Student: A phenylalanine sits among the helical residues of this site on HrpV, a Pseudomonas type III secretion protein.

The target is: MKQVSQKLAFYEHVAAERSAVWPVASGVTFVSRREHQDWGIALHVESLAMSPEQLRNALERRFVESDRYSDYFLFLNVQQDFVVWHASPDVEGVGDSLDDICREQLQLAGLGHLQS

The starting minibinder is: MTEETKKKIDAYLEEAKKNVEEANKEGNFFAVIYTLAKLQNDLAKYRKEFTEEDKEELKAEIRELLKQ

Co-folded model of the target and the binder:
Amino acid sequence: MKQVSQKLAFYEHVAAERSAVWPVASGVTFVSRREHQDWGIALHVESLAMSPEQLRNALERRFVESDRYSDYFLFLNVQQDFVVWHASPDVEGVGDSLDDICREQLQLAGLGHLQS
Amino acid sequence: MTEETKKKIDAYLEEAKKNVEEANKEGNFFAVIYTLAKLQNDLAKYRKEFTEEDKEELKAEIRELLKQ
Repeated sequence: MKQVSQKLAFYEHVAAERSAVWPVASGVTFVSRREHQDWGIALHVESLAMSPEQLRNALERRFVESDRYSDYFLFLNVQQDFVVWHASPDVEGVGDSLDDICREQLQLAGLGHLQS
Repeated sequence: MTEETKKKIDAYLEEAKKNVEEANKEGNFFAVIYTLAKLQNDLAKYRKEFTEEDKEELKAEIRELLKQ
């Protein structure tokens, strides 16, 4: 799996449906991968990077703003990392859409301060 | 919402309440988070049928479950 250090390199991998990892802060990583039948972006937040209260707040935010976040899916992986998933869009020229997805994933997780 | 949808929503809420109670007895916080994430996904199927009053009631139910 290729590690990248810049968002444009990450978006190129997502658009090409190639695996990539983009660490953006301690314990916070974007992953380009397939989930079932769809390629997409997973935001992974390690359990040490989020308190139980922050996890509760993310779940509440997802529900309260469900129109905004209807295509964002929350779960815990086997390492108990908090994961925010969104499938990549099908449309060519998707760079702005991928940027919006990553921004929304961070905001849903309460990590909006990490936006570039 | 319709009576049919209300029965399904009540069943989802009852299942989630039961699973949260069991998770709390075991001290398993991650099982609580998993259960509530699943509840939200199940409720999303019926999102179009909710009035604003329905949404406020569901919000309160979910907040109560999260306090556990």

Tutor: All structures and binding effects here are computed, with no experimental test. Substituted residues are the binder's; the partners they touch are the target's.

Student: Round one makes Phe29 to Tyr, Leu36 to Val and Asn41 to Leu. Phe29 rests against Pro52, Leu55 and Arg56; the others graze Leu59 and Phe73, respectively. Would binding stay the same?

Tutor: No, it is predicted to decrease. No reliable pose emerges to show why.

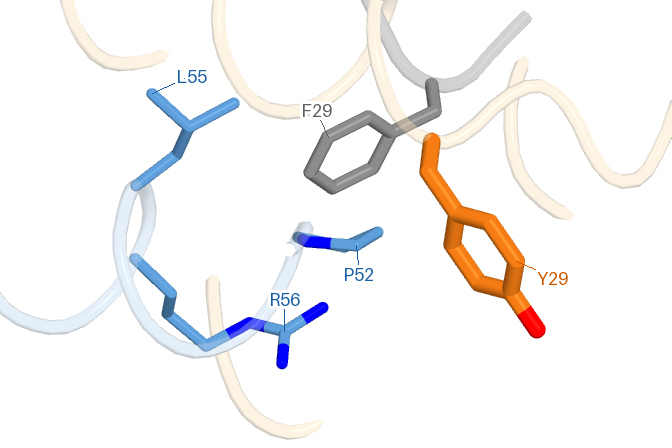
Phe29 to Tyr beside Pro52, Leu55 and Arg56, with the old side chain gray, the new orange and target residues blue. In every panel, a dashed line is a polar contact in that particular model; the discussion ignores those that don't recur across predictions.

Student: Can Lys6 to Arg, Phe30 to Tyr and Arg47 to Lys out-bind the start? Lys6 has no steady partner, Phe30 meets Leu76 and Gln80, and Arg47 brushes Ser66, Asp67 and Ser70.

Tutor: No, the prediction is a tie, so the start stays. Tyr30 keeps both partners, as suits a conservative substitution.

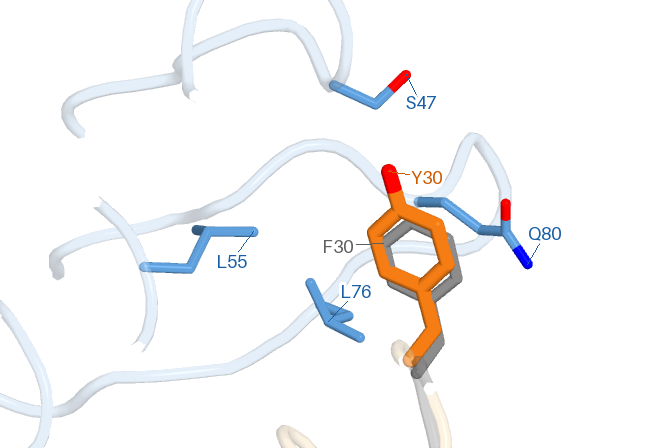
Phe30 to Tyr near target Leu76 and Gln80.

Student: Does Phe30 to Tyr with Ile33 to Ala and Leu58 to His compromise binding? Ile33 touches Leu55, Leu59 and Leu76; Leu58 lacks a steady partner.

Tutor: No, predicted binding improves, making this the best design so far. Tyr30 meets Leu55 and Gln80, Ala33 keeps Leu55, and His58 stays unengaged. Shrinking position 33 may let the helix settle differently, though that isn't isolated.

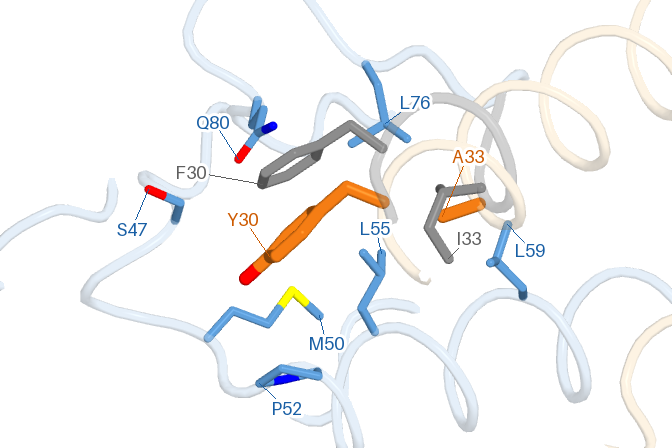
Phe30 to Tyr and Ile33 to Ala near target Leu55, Leu76 and Gln80.

Student: Is binding preserved, improved or reduced following Leu36 to Trp, Leu66 to Ser and Lys67 to Tyr? Leu36 grazes Phe63 and Lys67 grazes Arg56; Leu66 lies against Glu60, with a backbone hydrogen bond to Arg56.

Tutor: Sharply reduced, in the prediction, with no dependable pose. Crowding at 36 or lost packing at 66 could contribute.

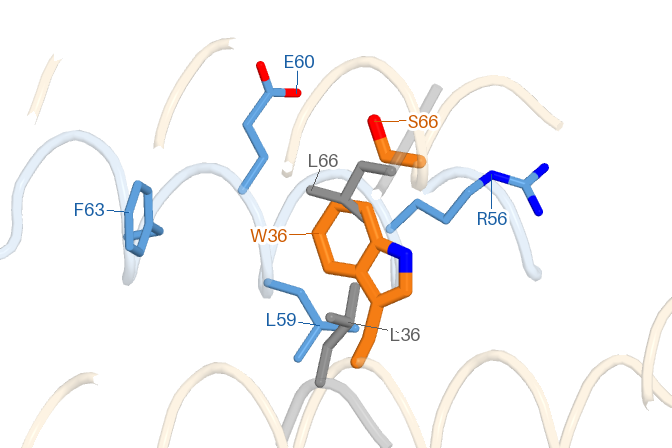
Leu66 to Ser and Leu36 to Trp near target Arg56, Glu60 and Phe63.

Student: Glu52 sits near like-charged Asp67, Lys55 salt-bridges that aspartate, and Arg63 touches Val64. Claim: Glu52 to Lys, Lys55 to Tyr and Arg63 to Glu leave binding about equal. True or false?

Tutor: False; modelled binding is much worse. Lys52 finds no partner, while Tyr55 and Glu63 only skim the surface. Losing the salt bridge may matter.

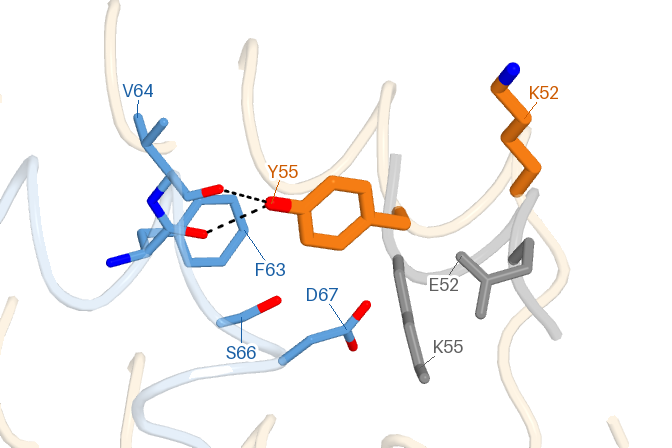
Lys55 to Tyr and Glu52 to Lys near target Phe63 and Asp67.

Student: Do Phe29 to Glu, Tyr30 to Met and Gln40 to Asp tighten the hold? Both rings touch Leu55, and Gln40 lies against Arg62 and Phe63.

Tutor: Seemingly not; the predicted grip loosens greatly and the pose is uncertain. Burying carboxylates against hydrophobic residues is probably costly.

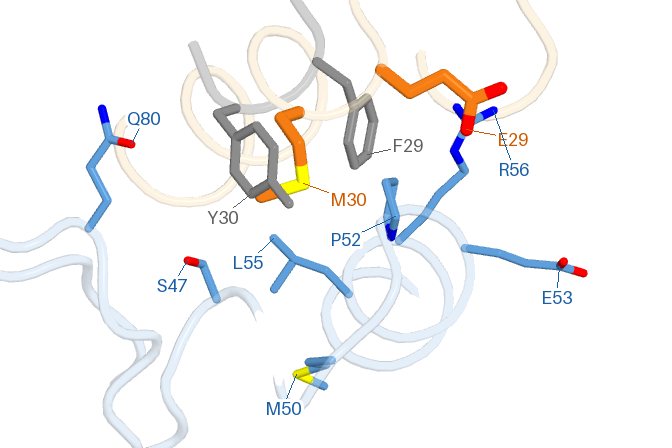
Tyr30 to Met and Phe29 to Glu near target Pro52, Leu55 and Gln80.

Student: Ala37 touches Leu74. If Ala37 to Leu and Gln40 to Leu were the only differences from the best design so far, would binding remain the same?

Tutor: No, it is expected to decrease. Leu37 reaches Leu59, Leu74, Phe75 and Leu76, and Leu40 keeps Arg62 and Phe63, while binder Tyr34 loses Leu76. These contacts don't clearly explain the decline.

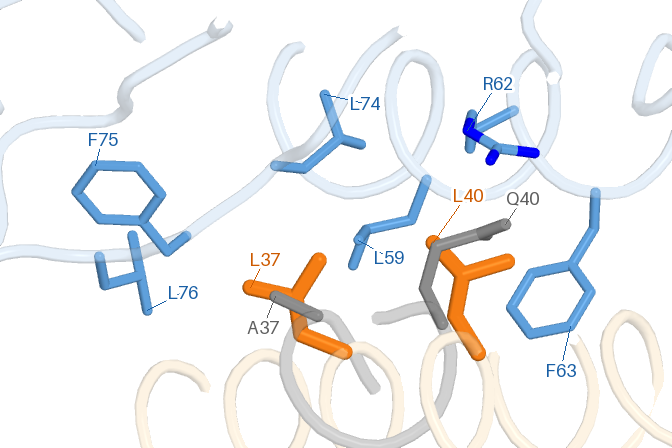
Ala37 to Leu and Gln40 to Leu near target Leu59, Phe63 and Leu74.

Student: Can Leu36 to Lys, Asn41 to Gly and Leu66 to Tyr out-bind the best design so far? The leucines border Phe63 and Glu60, respectively; Asn41 touches Phe73 and hydrogen-bonds to Leu74's backbone.

Tutor: No, the variant is predicted to fall far short, without a trustworthy pose. Glycine cannot offer a side-chain hydrogen bond and may loosen the helix, but any of these substitutions could hurt.

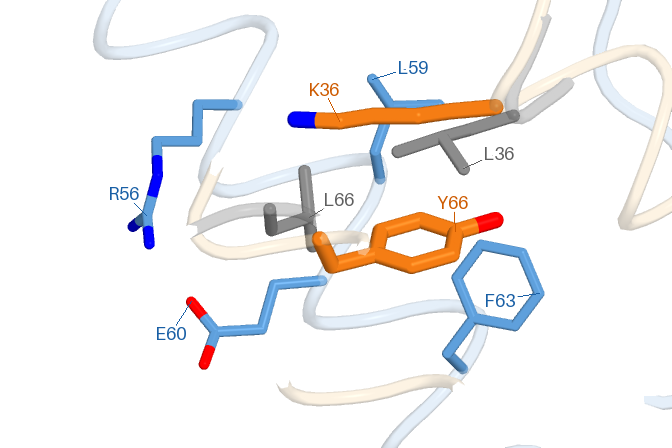
Leu66 to Tyr and Leu36 to Lys, overlaid on the earlier pose, near target Glu60 and Phe63.

Student: Do Phe29 to Val, Ala33 to Phe, Arg47 to Lys and Ile62 to Phe compromise binding? Phe29 and Ala33 share Leu55, Arg47 meets Ser70 and salt-bridges Asp71, and Ile62 touches Phe63.

Tutor: Yes, computed binding suffers. Phe33 spreads toward Phe75 and Phe82, and Phe62 adds Leu59, but Val29 keeps only Pro52, Lys47 lacks the bridge, and binder Tyr34 and Ala37 lose their packing. The losses may outweigh the gains.

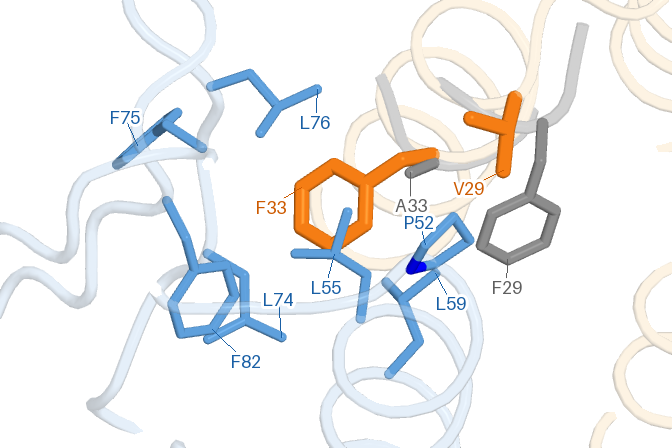
Ala33 to Phe and Phe29 to Val near target Pro52, Leu55 and Phe82.

Student: Is binding preserved, improved or reduced after Ile62 to Leu, Arg63 to Leu and Leu66 to Phe? The originals rest on Phe63, Val64 and Glu60, respectively.

Tutor: Reduced, as modelled. Leu62 keeps Phe63, Leu63 shifts to Glu60, and Phe66 covers Arg56, Leu59 and Glu60 without the backbone hydrogen bond. Binder Ala37 loses Leu74, suggesting poorer seating.

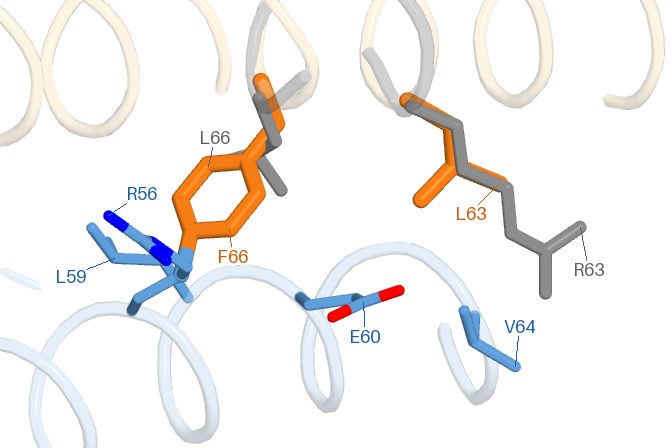
Leu66 to Phe and Arg63 to Leu near target Arg56, Glu60 and Val64.

Student: Tyr30 meets Leu55 and Gln80, Ala33 meets Leu55, and Arg63 meets Val64. True or false: Tyr30 to Trp, Ala33 to Phe and Arg63 to Glu leave binding unchanged?

Tutor: False; predicted binding is far worse. Both rings reach Leu76, which binder Tyr34 loses, and Glu63 hardly reaches Val64. Both rounds with Glu63 fare badly, possibly through repulsion from target Glu60.

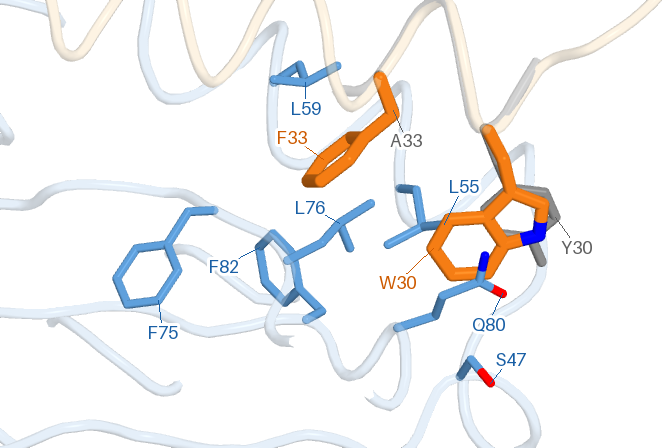
Tyr30 to Trp and Ala33 to Phe near target Leu55, Leu76 and Phe82.

Student: Do Ala37 to Met, Gln40 to Leu, Ala44 to Ser and Lys67 to Asn give a tighter hold? The alanines touch Leu74 and Phe73, Gln40 meets Arg62 and Phe63, and Lys67 grazes Arg56.

Tutor: Seemingly yes; predicted binding improves, and all four carry forward. Met37 spans Leu59, Leu74, Phe75, Leu76 and Phe82, though binder Tyr34 loses Leu76. Leu40 keeps its partners; Ser44 and Asn67 make glancing contact. Flexible methionine may fit better than the earlier branched leucine, but the changes at 44 and 67 cloud that comparison.

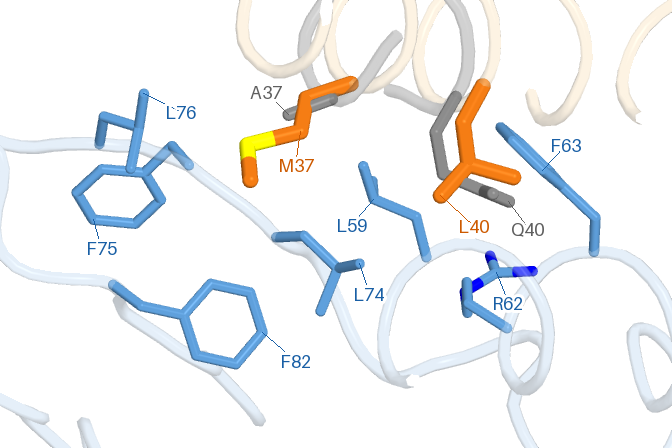
Ala37 to Met and Gln40 to Leu near target Phe63, Leu74 and Phe82.

Student: With Leu40 to Tyr, Ile62 to Met and Leu66 to Phe, would binding remain the same? Leu40 and Ile62 share Phe63; Leu66 holds Arg56 and Glu60.

Tutor: No, it is predicted to drop steeply. No convincing pose appears; perhaps the rings are too bulky.

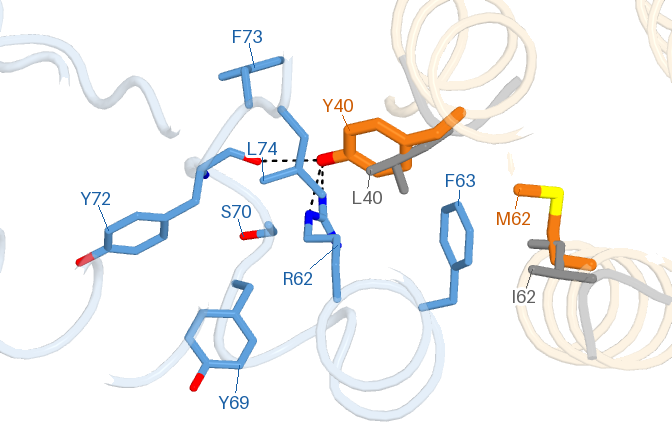
Leu40 to Tyr and Ile62 to Met near target Arg62 and Phe63.

Student: Can Lys55 to Gln with Lys59 to Glu beat the best design so far? Lys55 pairs with Asp67; Lys59 touches Phe63 and Val64, hydrogen-bonding to the latter's backbone.

Tutor: No, it falls short in the prediction. Glu59 salt-bridges Arg62 and meets Ser66, but Gln55 has no steady partner. The new pairing apparently cannot replace the lysines' interactions.

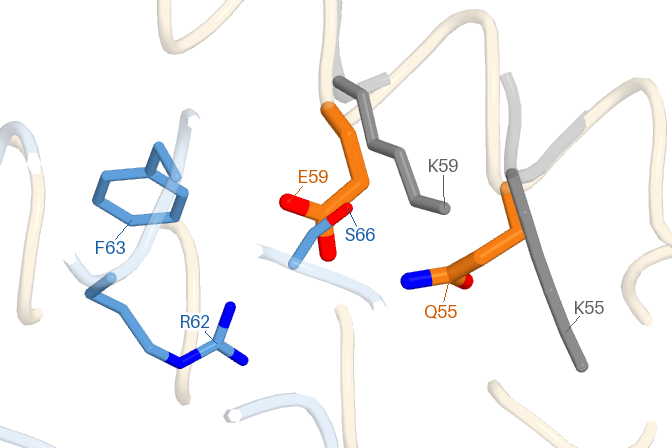
Lys59 to Glu and Lys55 to Gln near target Arg62 and Ser66, with the old binder overlaid on the new pose.

Student: Do Leu13 to Phe, Arg47 to Lys and Arg63 to Gln compromise binding? Leu13 lacks steady contact, Arg47 meets Ser70 and Asp71, and Arg63 now salt-bridges Glu60.

Tutor: No, they bring a large predicted improvement and are kept. Lys47 retains the Asp71 bridge, Gln63 rests against Phe63, binder Ser44 settles onto Phe73, and Phe13 stays off the interface. The contacts don't explain so large a gain.

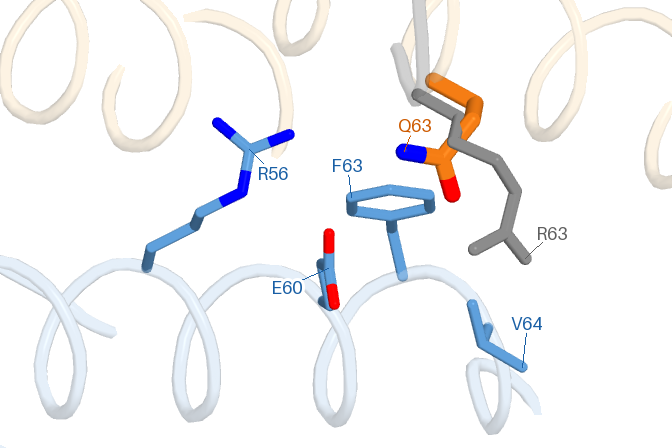
Arg63 to Gln near target Glu60, Phe63 and Val64.

Student: Is binding preserved, improved or reduced following Leu40 to Phe, Ser44 to Thr, Lys47 to Arg and Leu66 to Arg? Both leucines touch Phe63, Ser44 touches Phe73, and Lys47 pairs with Asp71.

Tutor: Greatly reduced, by prediction, with the pose unresolved. Every variant replacing Leu66 does worse, hinting that leucine fits there, although it never changes alone.

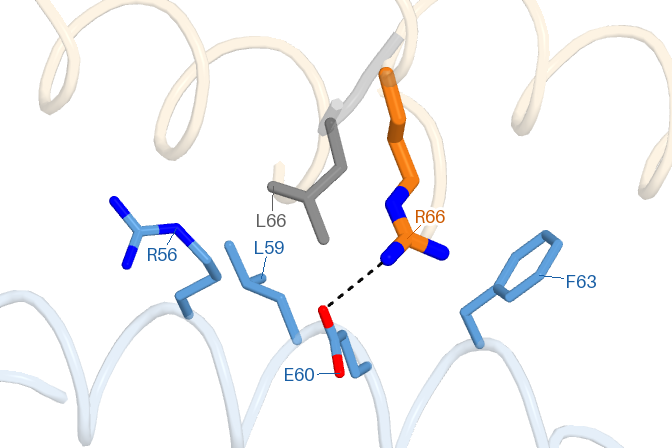
Leu66 to Arg near target Arg56, Glu60 and Phe63.

Student: Claim: Glu15 to Lys, Phe50 to Tyr and Ile62 to Thr leave binding about equal. Only Ile62 has a steady partner, Phe63. True or false?

Tutor: False; computed binding is worse. Thr62 still touches Phe63, which binder Leu36 gains and binder Gln63 and Leu66 lose. The cause is unclear.

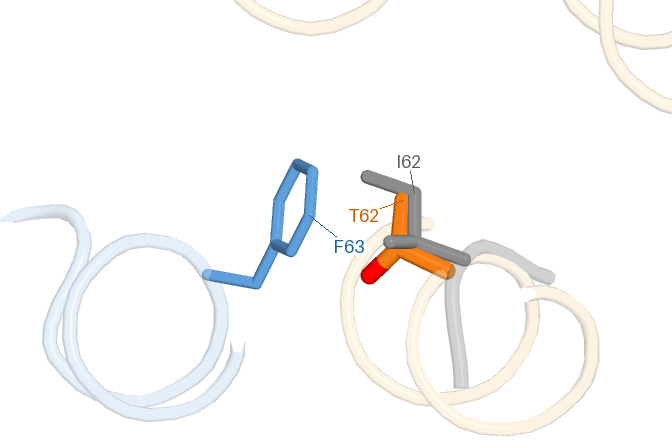
Ile62 to Thr beside target Phe63.

Student: Tyr30 now rests on Leu55, and Ile62 on Phe63. Do Tyr30 to Asn and Ile62 to Gly tighten the grip?

Tutor: Seemingly yes; modelled binding improves, and both stay. Asn30 touches Leu76 and hydrogen-bonds to Gln80. Gly62 scarcely reaches Phe63, which binder Leu36 and Leu39 now meet instead of Gln63 and Leu66. The new bond or the repacking could be responsible.

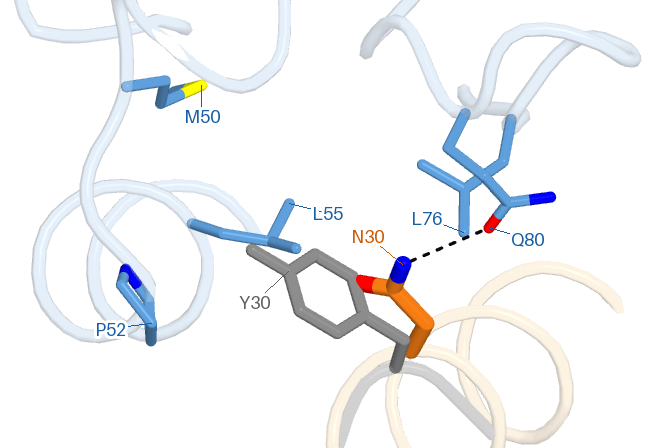
Tyr30 to Asn near target Leu55, Leu76 and Gln80.

Student: Which design is best overall?

Tutor: That one, predicted to bind far better than the start: MTEETKKKIDAYFEEAKKNVEEANKEGNFNAVAYTLMKLLNDLSKYKKEFTEEDKEEHKAEGQELLNQ

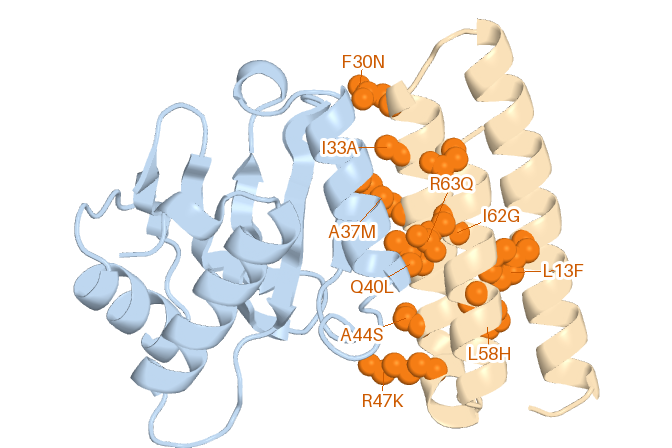
The final complex, with the target pale blue, the binder pale orange and side chains differing from the start as orange spheres.

Student: What does this target want from a binder?

Tutor: The predictions favor a hydrophobic face on the binder's second helix: Phe29 against Pro52, Leu55 and Arg56, a small Ala33, flexible Met37 reaching Leu59, Leu74 and Phe82, and leucines 36, 39 and 40 around Phe63. On the third helix, Leu66 covers Leu59 and Glu60.

Around that core, they favor polar partners: Asn30 for Gln80, Gln63 for Glu60, and lysines 47, 55 and 59 for Asp71, Asp67 and Val64's backbone. They disfavor designs with rings at binder positions 33, 40 or 66, or acids at 29, 40, 59 or 63. Because the substitutions come in groups, each preference remains an inference.